# A nanobody against a DUF465 domain protein, substitution by substitution

The starting design was a nanobody (VHH) that lay along the helices of a DUF465 domain-containing protein from Acidobacteriota. The structures here were computed and every binding outcome was inferred from them, with nothing measured.

Target: MPSRPSLPTFPSAAGGAACQSVRGGLTDEEVAIAREIRALKEEERALRRALREAERDQRPALQARLAALRAQGLELVARREEARHRRMVLLGHEAP

Starting nanobody, numbered sequentially along the chain: EVQLVESGGGLVQAGGSLRLSCVASGIDVRISIMAWYRQPPGNERDWVATIARRGTVYADSVKGRFTVSRDNAKNTLYLQMNSLEPEDTATYYCWDLNDDIWGQGTLVTVSS

Computed backbone of the complex, before any changes:
């Protein structure tokens, strides 16, 4: 017998995600995360400049803030990948 | 006790100008590293500008339109906002790095 496609491979959740708008090949969710990442990178540059000019007693607080932004950046990158995957599942390119 | 109080928000038409104030107590704005952030309705907080001892760095979205300044006699940080756009609608907060303290915020609404 010829190989049949398995049962519809898209879970109900993939079908339920079809209502997001897409811009430039990205969903609204992906666009929002990209904006957050860009803003975070801009703030990071400002903190690095402030750190170069800082008095010694201000450096630990600046370094702690910079570390917090880097941790937030890792979370945002993970969220962006999850959003990309959701889009690819919706488009039939990846499994759930 | 460190406190920051923002004021000066309101309703303004696109293209207009508005000046926000952040009155500080318990810190010295001359030497503090401070910042402005904004939170658009239904969105996460966005960075606007950081003021350090030797200058100010601005987010690209506001550069050339917004200016931070200090009034040392009043221990106050200002945000002058020109050429306002509807996308500038947000609650604006000032922030002090050393104490990691925010003010209560002041709402700016820019209408078309």
């Amino acid at each position: 017998m010829p190989s049949r496609p398995s049962l519809p491979t898209f879970p109900s959740a993939a079908g339920g995600a079809a209502c997001q708008s897409v811009r430039g090949g990205l969903t609204d969710e992906e666009v929002a995360i990209a904006r957050e990442i860009r803003a975070l990178k801009e703030e990071e540059r400002a903190l690095r400049r402030a750190l170069r000019e800082a008095e010694r007693d201000q450096r630990p607080a600046l370094q702690a803030r910079l570390a917090a932004l880097r941790a937030q950046g890792l979370e945002l990158v993970a969220r962006r990948e999850e959003a990309r995957h959701r889009r690819m599942v919706l488009l039939g390119h990846e499994a759930p | 006790e460190v406190q920051l109080v923002e004021s000066g928000g309101g309703l303004v038409q696109a293209g207009g100008s508005l000046r926000l104030s952040c009155v500080a107590s318990g810190i010295d704005v001359r030497i503090s590293i401070m910042a402005w952030y904004r939170q658009p309705p239904g969105n996460e907080r966005d960075w606007v500008a950081t003021i350090a001892r030797r200058g100010t760095v601005y987010a690209d979205s506001v550069k050339g339109r917004f200016t931070v300044s200090r009034d040392n006699a009043k221990n106050t940080l200002y945000l002058q906002m020109n050429s306002l756009e509807p996308e500038d609608t947000a609650t604006y907060y000032c922030w002090d790095l050393n104490d990691d303290i925010w003010g209560q915020g002041t709402l700016v609404t820019v209408s078309s």

Framework residues Y37, W47 and D60 covered the target's E42, E43 and A46, with Y37 also hydrogen bonding to target R65. CDR2 followed the same helix to the loop at target E55. CDR1 and CDR3 met the next helix, around target Q58, L62 and R65.

Each trial was compared with the best design up to that point, the template. Substitutions always refer to the binder.

## CDR3 and CDR2 along the helices

Trial 1 was L97->H in CDR3, which, per the model, probably lowered affinity sharply. Leucine had packed against target A61, L62 and R65, whereas the variant had no reliable pose. A polar ring may be a poor match for that largely nonpolar patch.

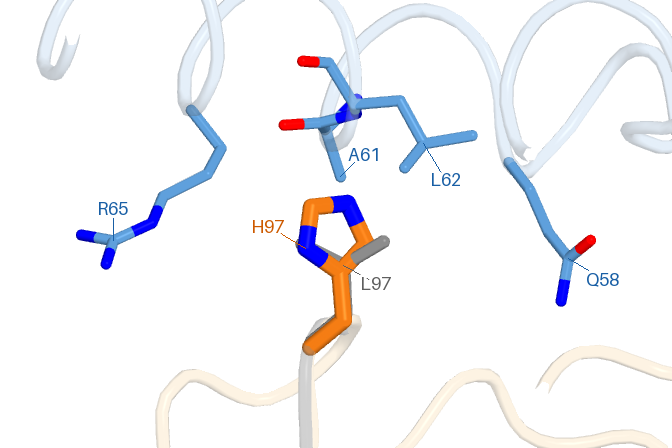
L97->H overlaid on the template's pose near target A61, L62 and R65, with the old side chain gray, the new one orange and target residues blue. Only one of the repeated predictions is pictured each time, with dashes for its possible hydrogen bonds; the discussion ignores those that don't recur across predictions.

Trial 2, R54->Y in CDR2, appeared highly detrimental to predicted binding. Arginine had rested against target E53, and with tyrosine the model could not place the binder convincingly. A flexible, positive side chain plausibly suits that acidic neighbor better.

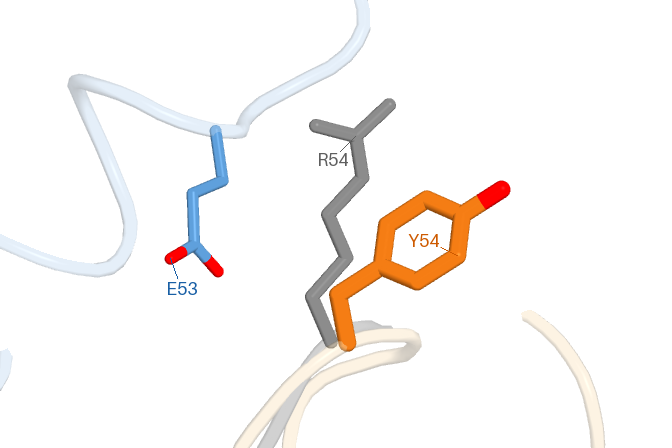
R54->Y overlaid on the template's pose beside target E53.

With T56->A in trial 3, the binder was predicted to hold the target about as firmly. This CDR2 threonine had no consistent contact to lose, and alanine only grazed target R49.

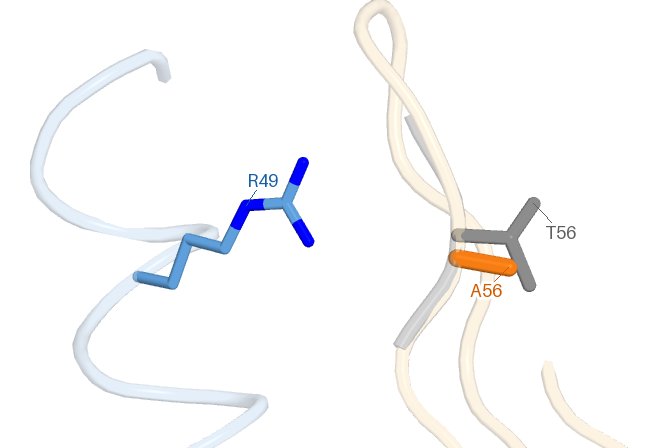
T56->A beside target R49.

In trial 4, V57->N in CDR2 probably boosted affinity, according to the model. Valine had packed against target A46 and R49. In a shifted pose, asparagine kept the A46 contact and hydrogen bonded to R49, suggesting that a polar group suited this spot. The variant became the template.

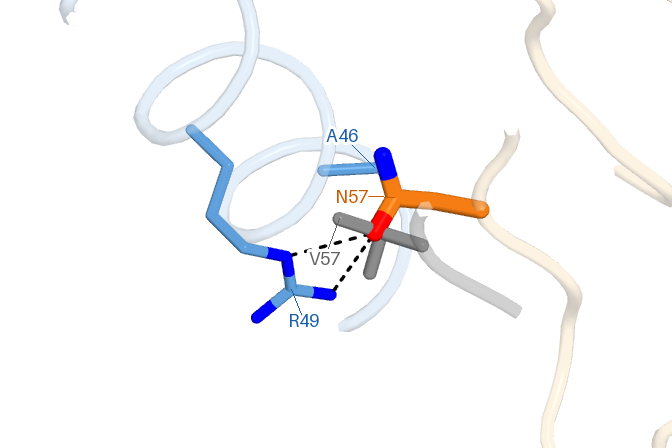
V57->N with target A46 and R49.

Trial 5 paired R53->N with G55->Y in CDR2, which appeared very harmful to modelled binding. R53 had formed a salt bridge with target E55, while G55 had no regular partner. No dependable pose remained, and either the lost charge or the added bulk could have been responsible.

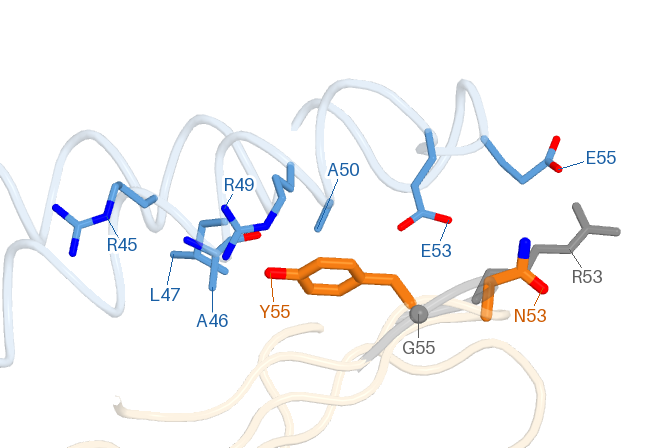
R53->N and G55->Y overlaid on the template's pose near target R49, E53 and E55.

With G55->A and L97->E in trial 6, the predicted hold was far weaker, and the binder found no convincing position. Putting a charge where leucine had met target A61 and L62 could be costly, though the alanine's effect was not separated out.

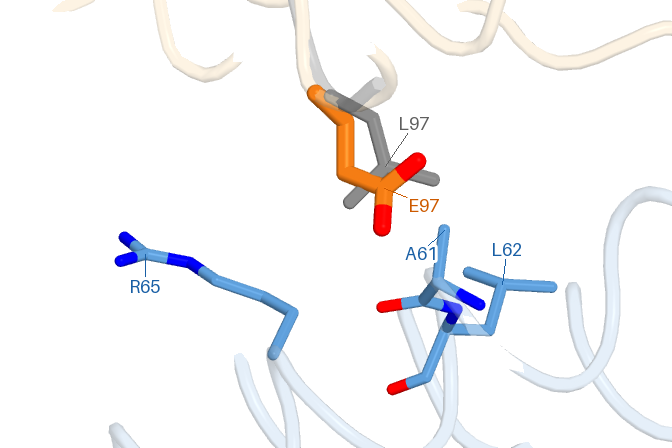
L97->E overlaid on the template's pose by target A61, L62 and R65.

Trial 7 combined I33->S in CDR1 with R54->N and, per the model, probably cut affinity severely. Isoleucine had lain against target Q58 and L62, and arginine against E53. Both replacements were smaller, but without a trustworthy pose neither could be singled out.

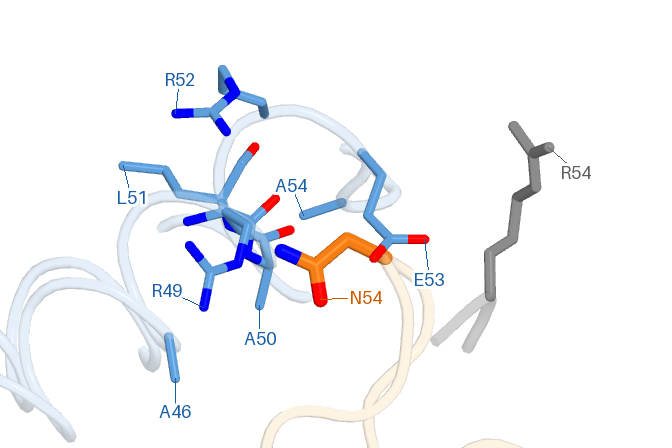
R54->N overlaid on the template's pose near target R49, A50 and E53.

In trial 8, R54->Y with L97->Y appeared strongly unfavorable to computed binding. Aromatic rings replaced the side chains facing target E53 and L62, and the pose became unreliable. R54->Y had done that alone on the starting design, so little was learned about tyrosine at 97.

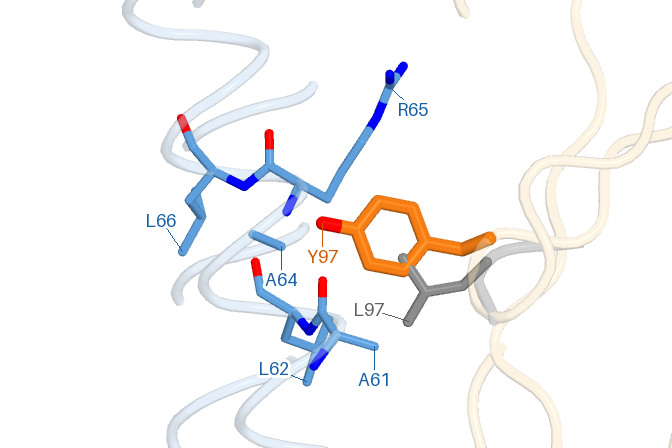
L97->Y overlaid on the template's pose near target A61, L62 and R65.

## The CDR2 tip and neighboring loops

With A52->G and G55->H in trial 9, the binder was predicted to hold the target more firmly. Position 52 only brushed target A50 before, and A50 and E53 afterward. Histidine, unlike the glycine it replaced, packed against target E53 and hydrogen bonded to it through both backbone and side chain.

The pose moved, giving binder R53 a hydrogen bond to target Q58 and costing framework D46 its salt bridge to target R35. Histidine's contacts are a plausible explanation, but glycine at 52 may have helped the loop adjust. Both substitutions entered the template.

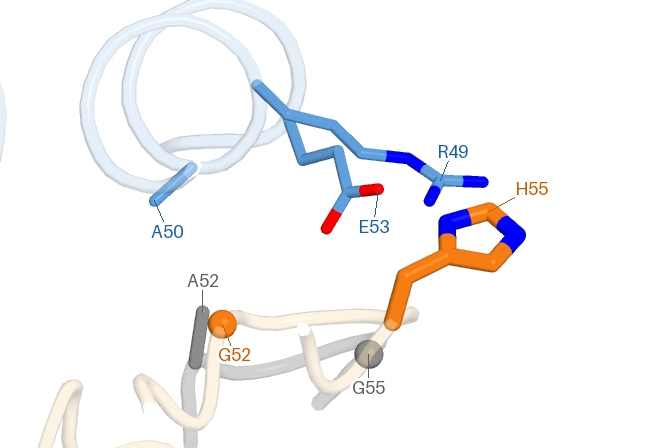
A52->G and G55->H with target R49, A50 and E53.

Trial 10 was I33->T, which the model suggested lowered affinity greatly. Isoleucine had packed against target Q58 and L62, and the threonine variant lacked a credible pose. This template may have depended on the larger nonpolar surface.

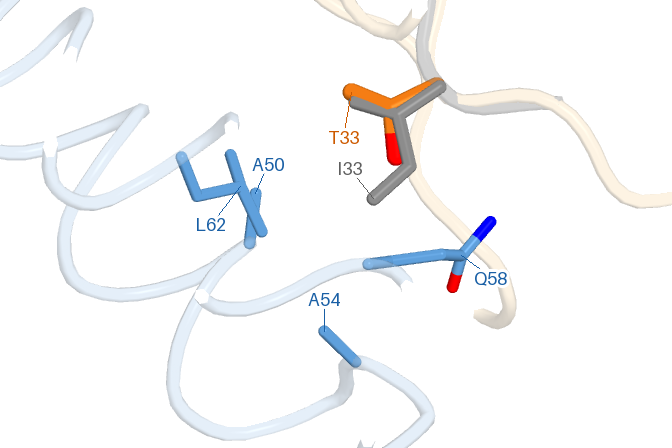
I33->T overlaid on the template's pose near target Q58 and L62.

Trial 11, N98->F in CDR3, appeared very detrimental to predicted binding. Asparagine had made only glancing contact with target A61, yet phenylalanine left the binder without a settled position. That slight contact does not explain so large a loss.

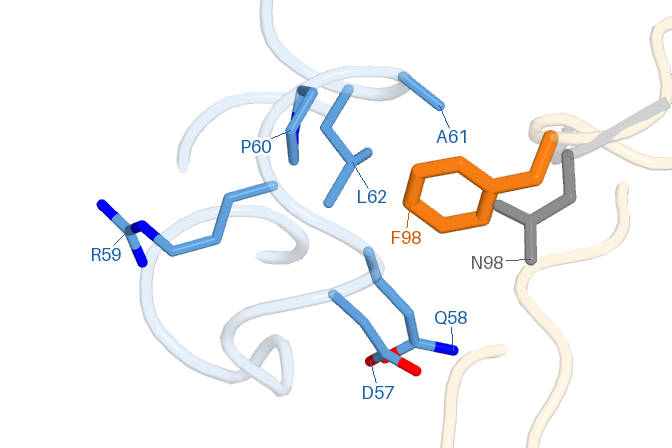
N98->F overlaid on the template's pose near target Q58, P60 and A61.

With H55->P and N57->D in trial 12, the modelled grip was much weaker and no pose was dependable. H55 had hydrogen bonded to target E53, while N57 by now only packed against A46. Proline lacks both histidine's polar ring and a backbone NH, making it a reasonable but unproven suspect.

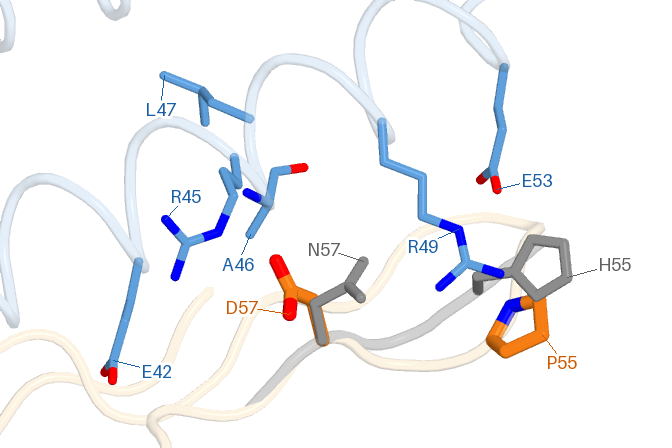
H55->P and N57->D overlaid on the template's pose near target A46, R49 and E53.

Trial 13 put R54->Y on this template, where, per the model, it probably reduced affinity steeply. R54 now made a backbone hydrogen bond to target E53. Tyrosine could in principle make it too, but the variant had no reliable pose, hinting that the side chain also mattered.

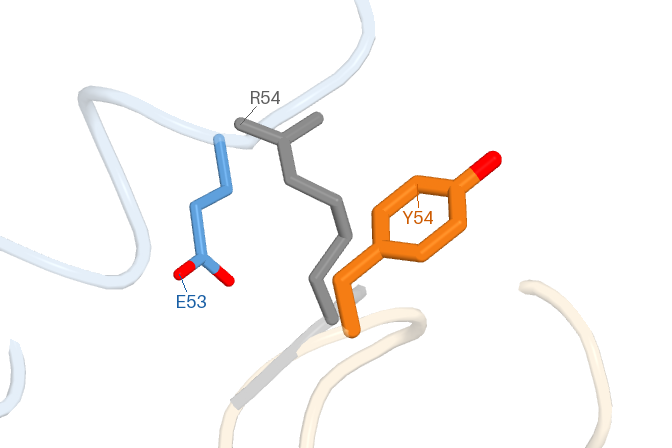
R54->Y overlaid on the template's pose next to target E53.

In trial 14, R53->G appeared highly damaging to computed binding. Arginine had packed against target E53 and E55, formed a salt bridge with E55 and hydrogen bonded to Q58. Glycine offers no side chain for any of this and may loosen the loop, which could explain why no convincing pose emerged.

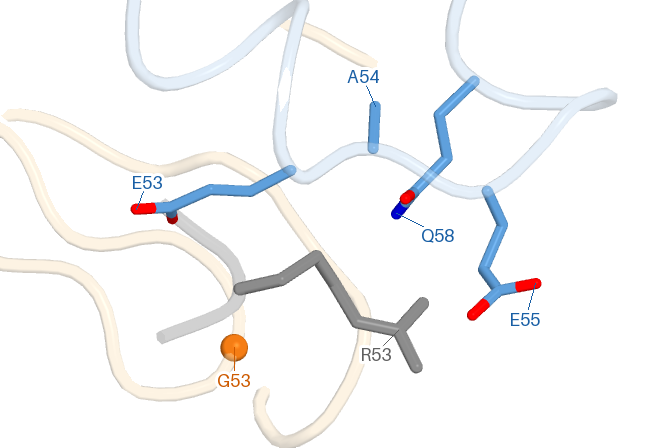
R53->G overlaid on the template's pose by target E53, E55 and Q58.

With R54->L in trial 15, the binder was expected to hold the target far less firmly. The template's backbone bond to target E53 gave way to an uncertain pose. Nonpolar bulk was apparently no substitute for arginine near this glutamate.

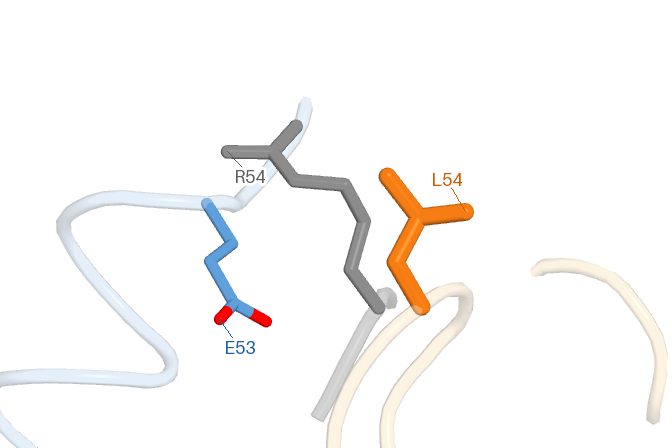
R54->L overlaid on the template's pose beside target E53.

## CDR1 and CDR2 around the target's loop

Trial 16 was I31->R in CDR1, which the model indicated probably raised affinity. Isoleucine had contributed only a backbone hydrogen bond to target Q58. Arginine kept it and added a salt bridge to target E55, a likely source of the gain.

As the pose shifted, binder N98 came to rest against target Q58. Binder I33 and R53 lost their contacts with Q58, and L97 moved off target A61. This variant became the template.

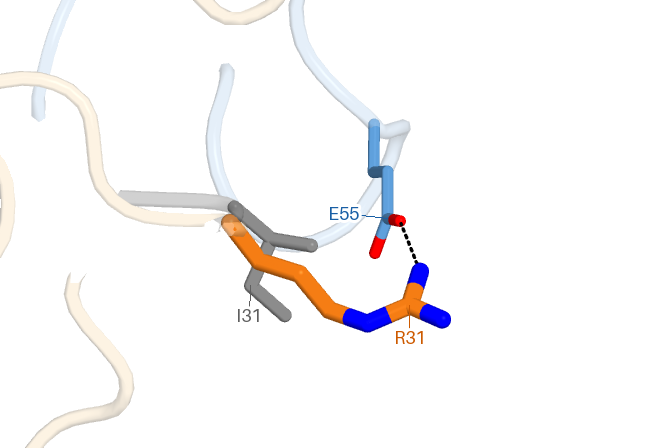
I31->R beside target E55, with the old binder overlaid on the new pose.

Trial 17, R54->N, appeared detrimental to predicted binding. Asparagine retained both the backbone bond and the packing at target E53, but the pose shifted, and binder I33 replaced N98 against target Q58. These contacts do not clearly account for the drop. Losing positive charge near acidic residues would fit every replacement tried at 54.

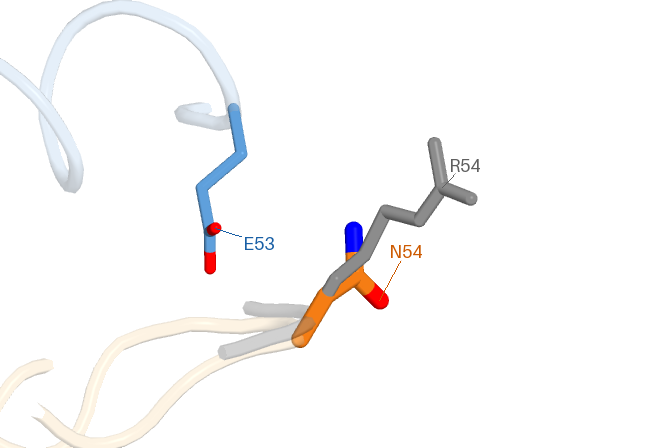
R54->N with target E53.

With I33->T in trial 18, the modelled hold was about as firm as the template's. Threonine packed against target L62 as isoleucine had, although binder L97 lost its own L62 contact. The same substitution had been very costly in trial 10, so the new R31 salt bridge or the shifted pose may have eased the demands on position 33. The template kept isoleucine.

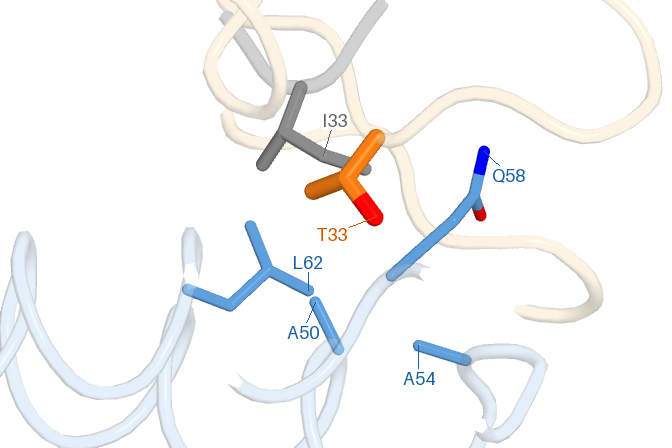
I33->T near target Q58 and L62.

Trial 19 combined I33->T with N57->D and, per the model, probably left affinity unchanged. Threonine again met target L62. Aspartate kept asparagine's packing against target A46 and added a salt bridge to R49, while binder R31 gained one to the target's own D57. The extra ion pairs brought no evident benefit, perhaps because charged groups give up favorable contacts with water to pair. Neither substitution was kept.

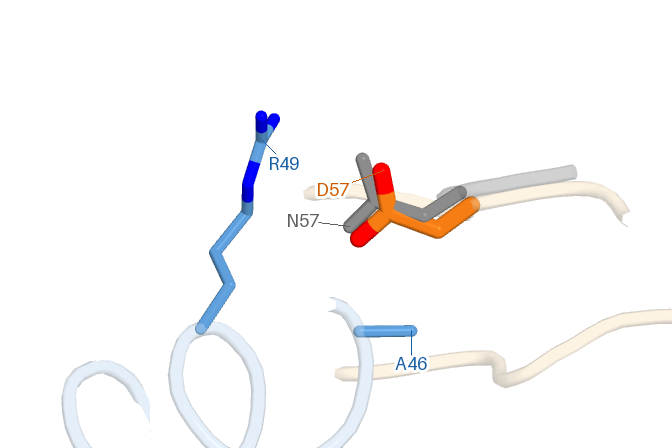
N57->D with target A46 and R49.

## What this target wants from a binder

The best design came from trial 16 and carried I31->R, A52->G, G55->H and V57->N. Its predicted binding was far better than the starting design's, though the modelled interface was only moderately confident.

Final nanobody: EVQLVESGGGLVQAGGSLRLSCVASGIDVRRSIMAWYRQPPGNERDWVATIGRRHTNYADSVKGRFTVSRDNAKNTLYLQMNSLEPEDTATYYCWDLNDDIWGQGTLVTVSS

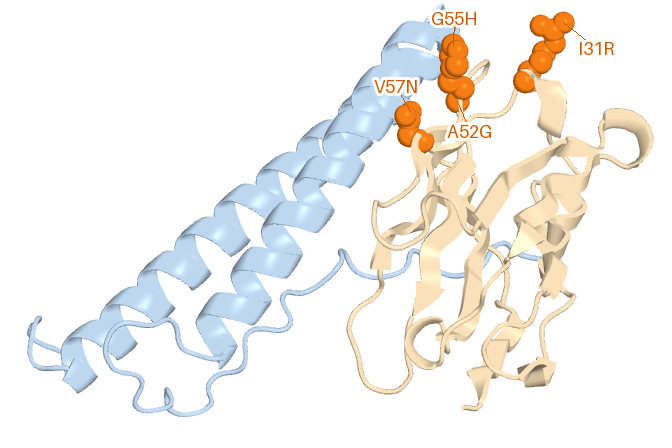
The final complex, with the target pale blue, the binder pale orange and side chains that differ from the start as orange spheres.

The predictions favor positive charge and hydrogen bond donors around the target's E53 and E55. Binder R31 and R53 both paired with E55, while R53, R54 and H55 gathered on E53. Arginine was preferred at 54, and histidine at 55 was supported only together with glycine at 52.

Near target A46 and R49, the predictions favor a small polar residue at binder position 57, either asparagine or apparently aspartate. Target L62 was best served by nonpolar packing from binder L97 and I33, with threonine tolerated at 33 only once R31 was present. Framework Y37, W47 and D60 stayed against the target's E42 to A46 stretch, but were never varied.

The predictions argue against giving up arginine at 53 or 54, putting histidine at 97, or placing phenylalanine at 98. Proline at 55 and glutamate or tyrosine at 97 also warrant caution, although each fared badly only alongside another substitution.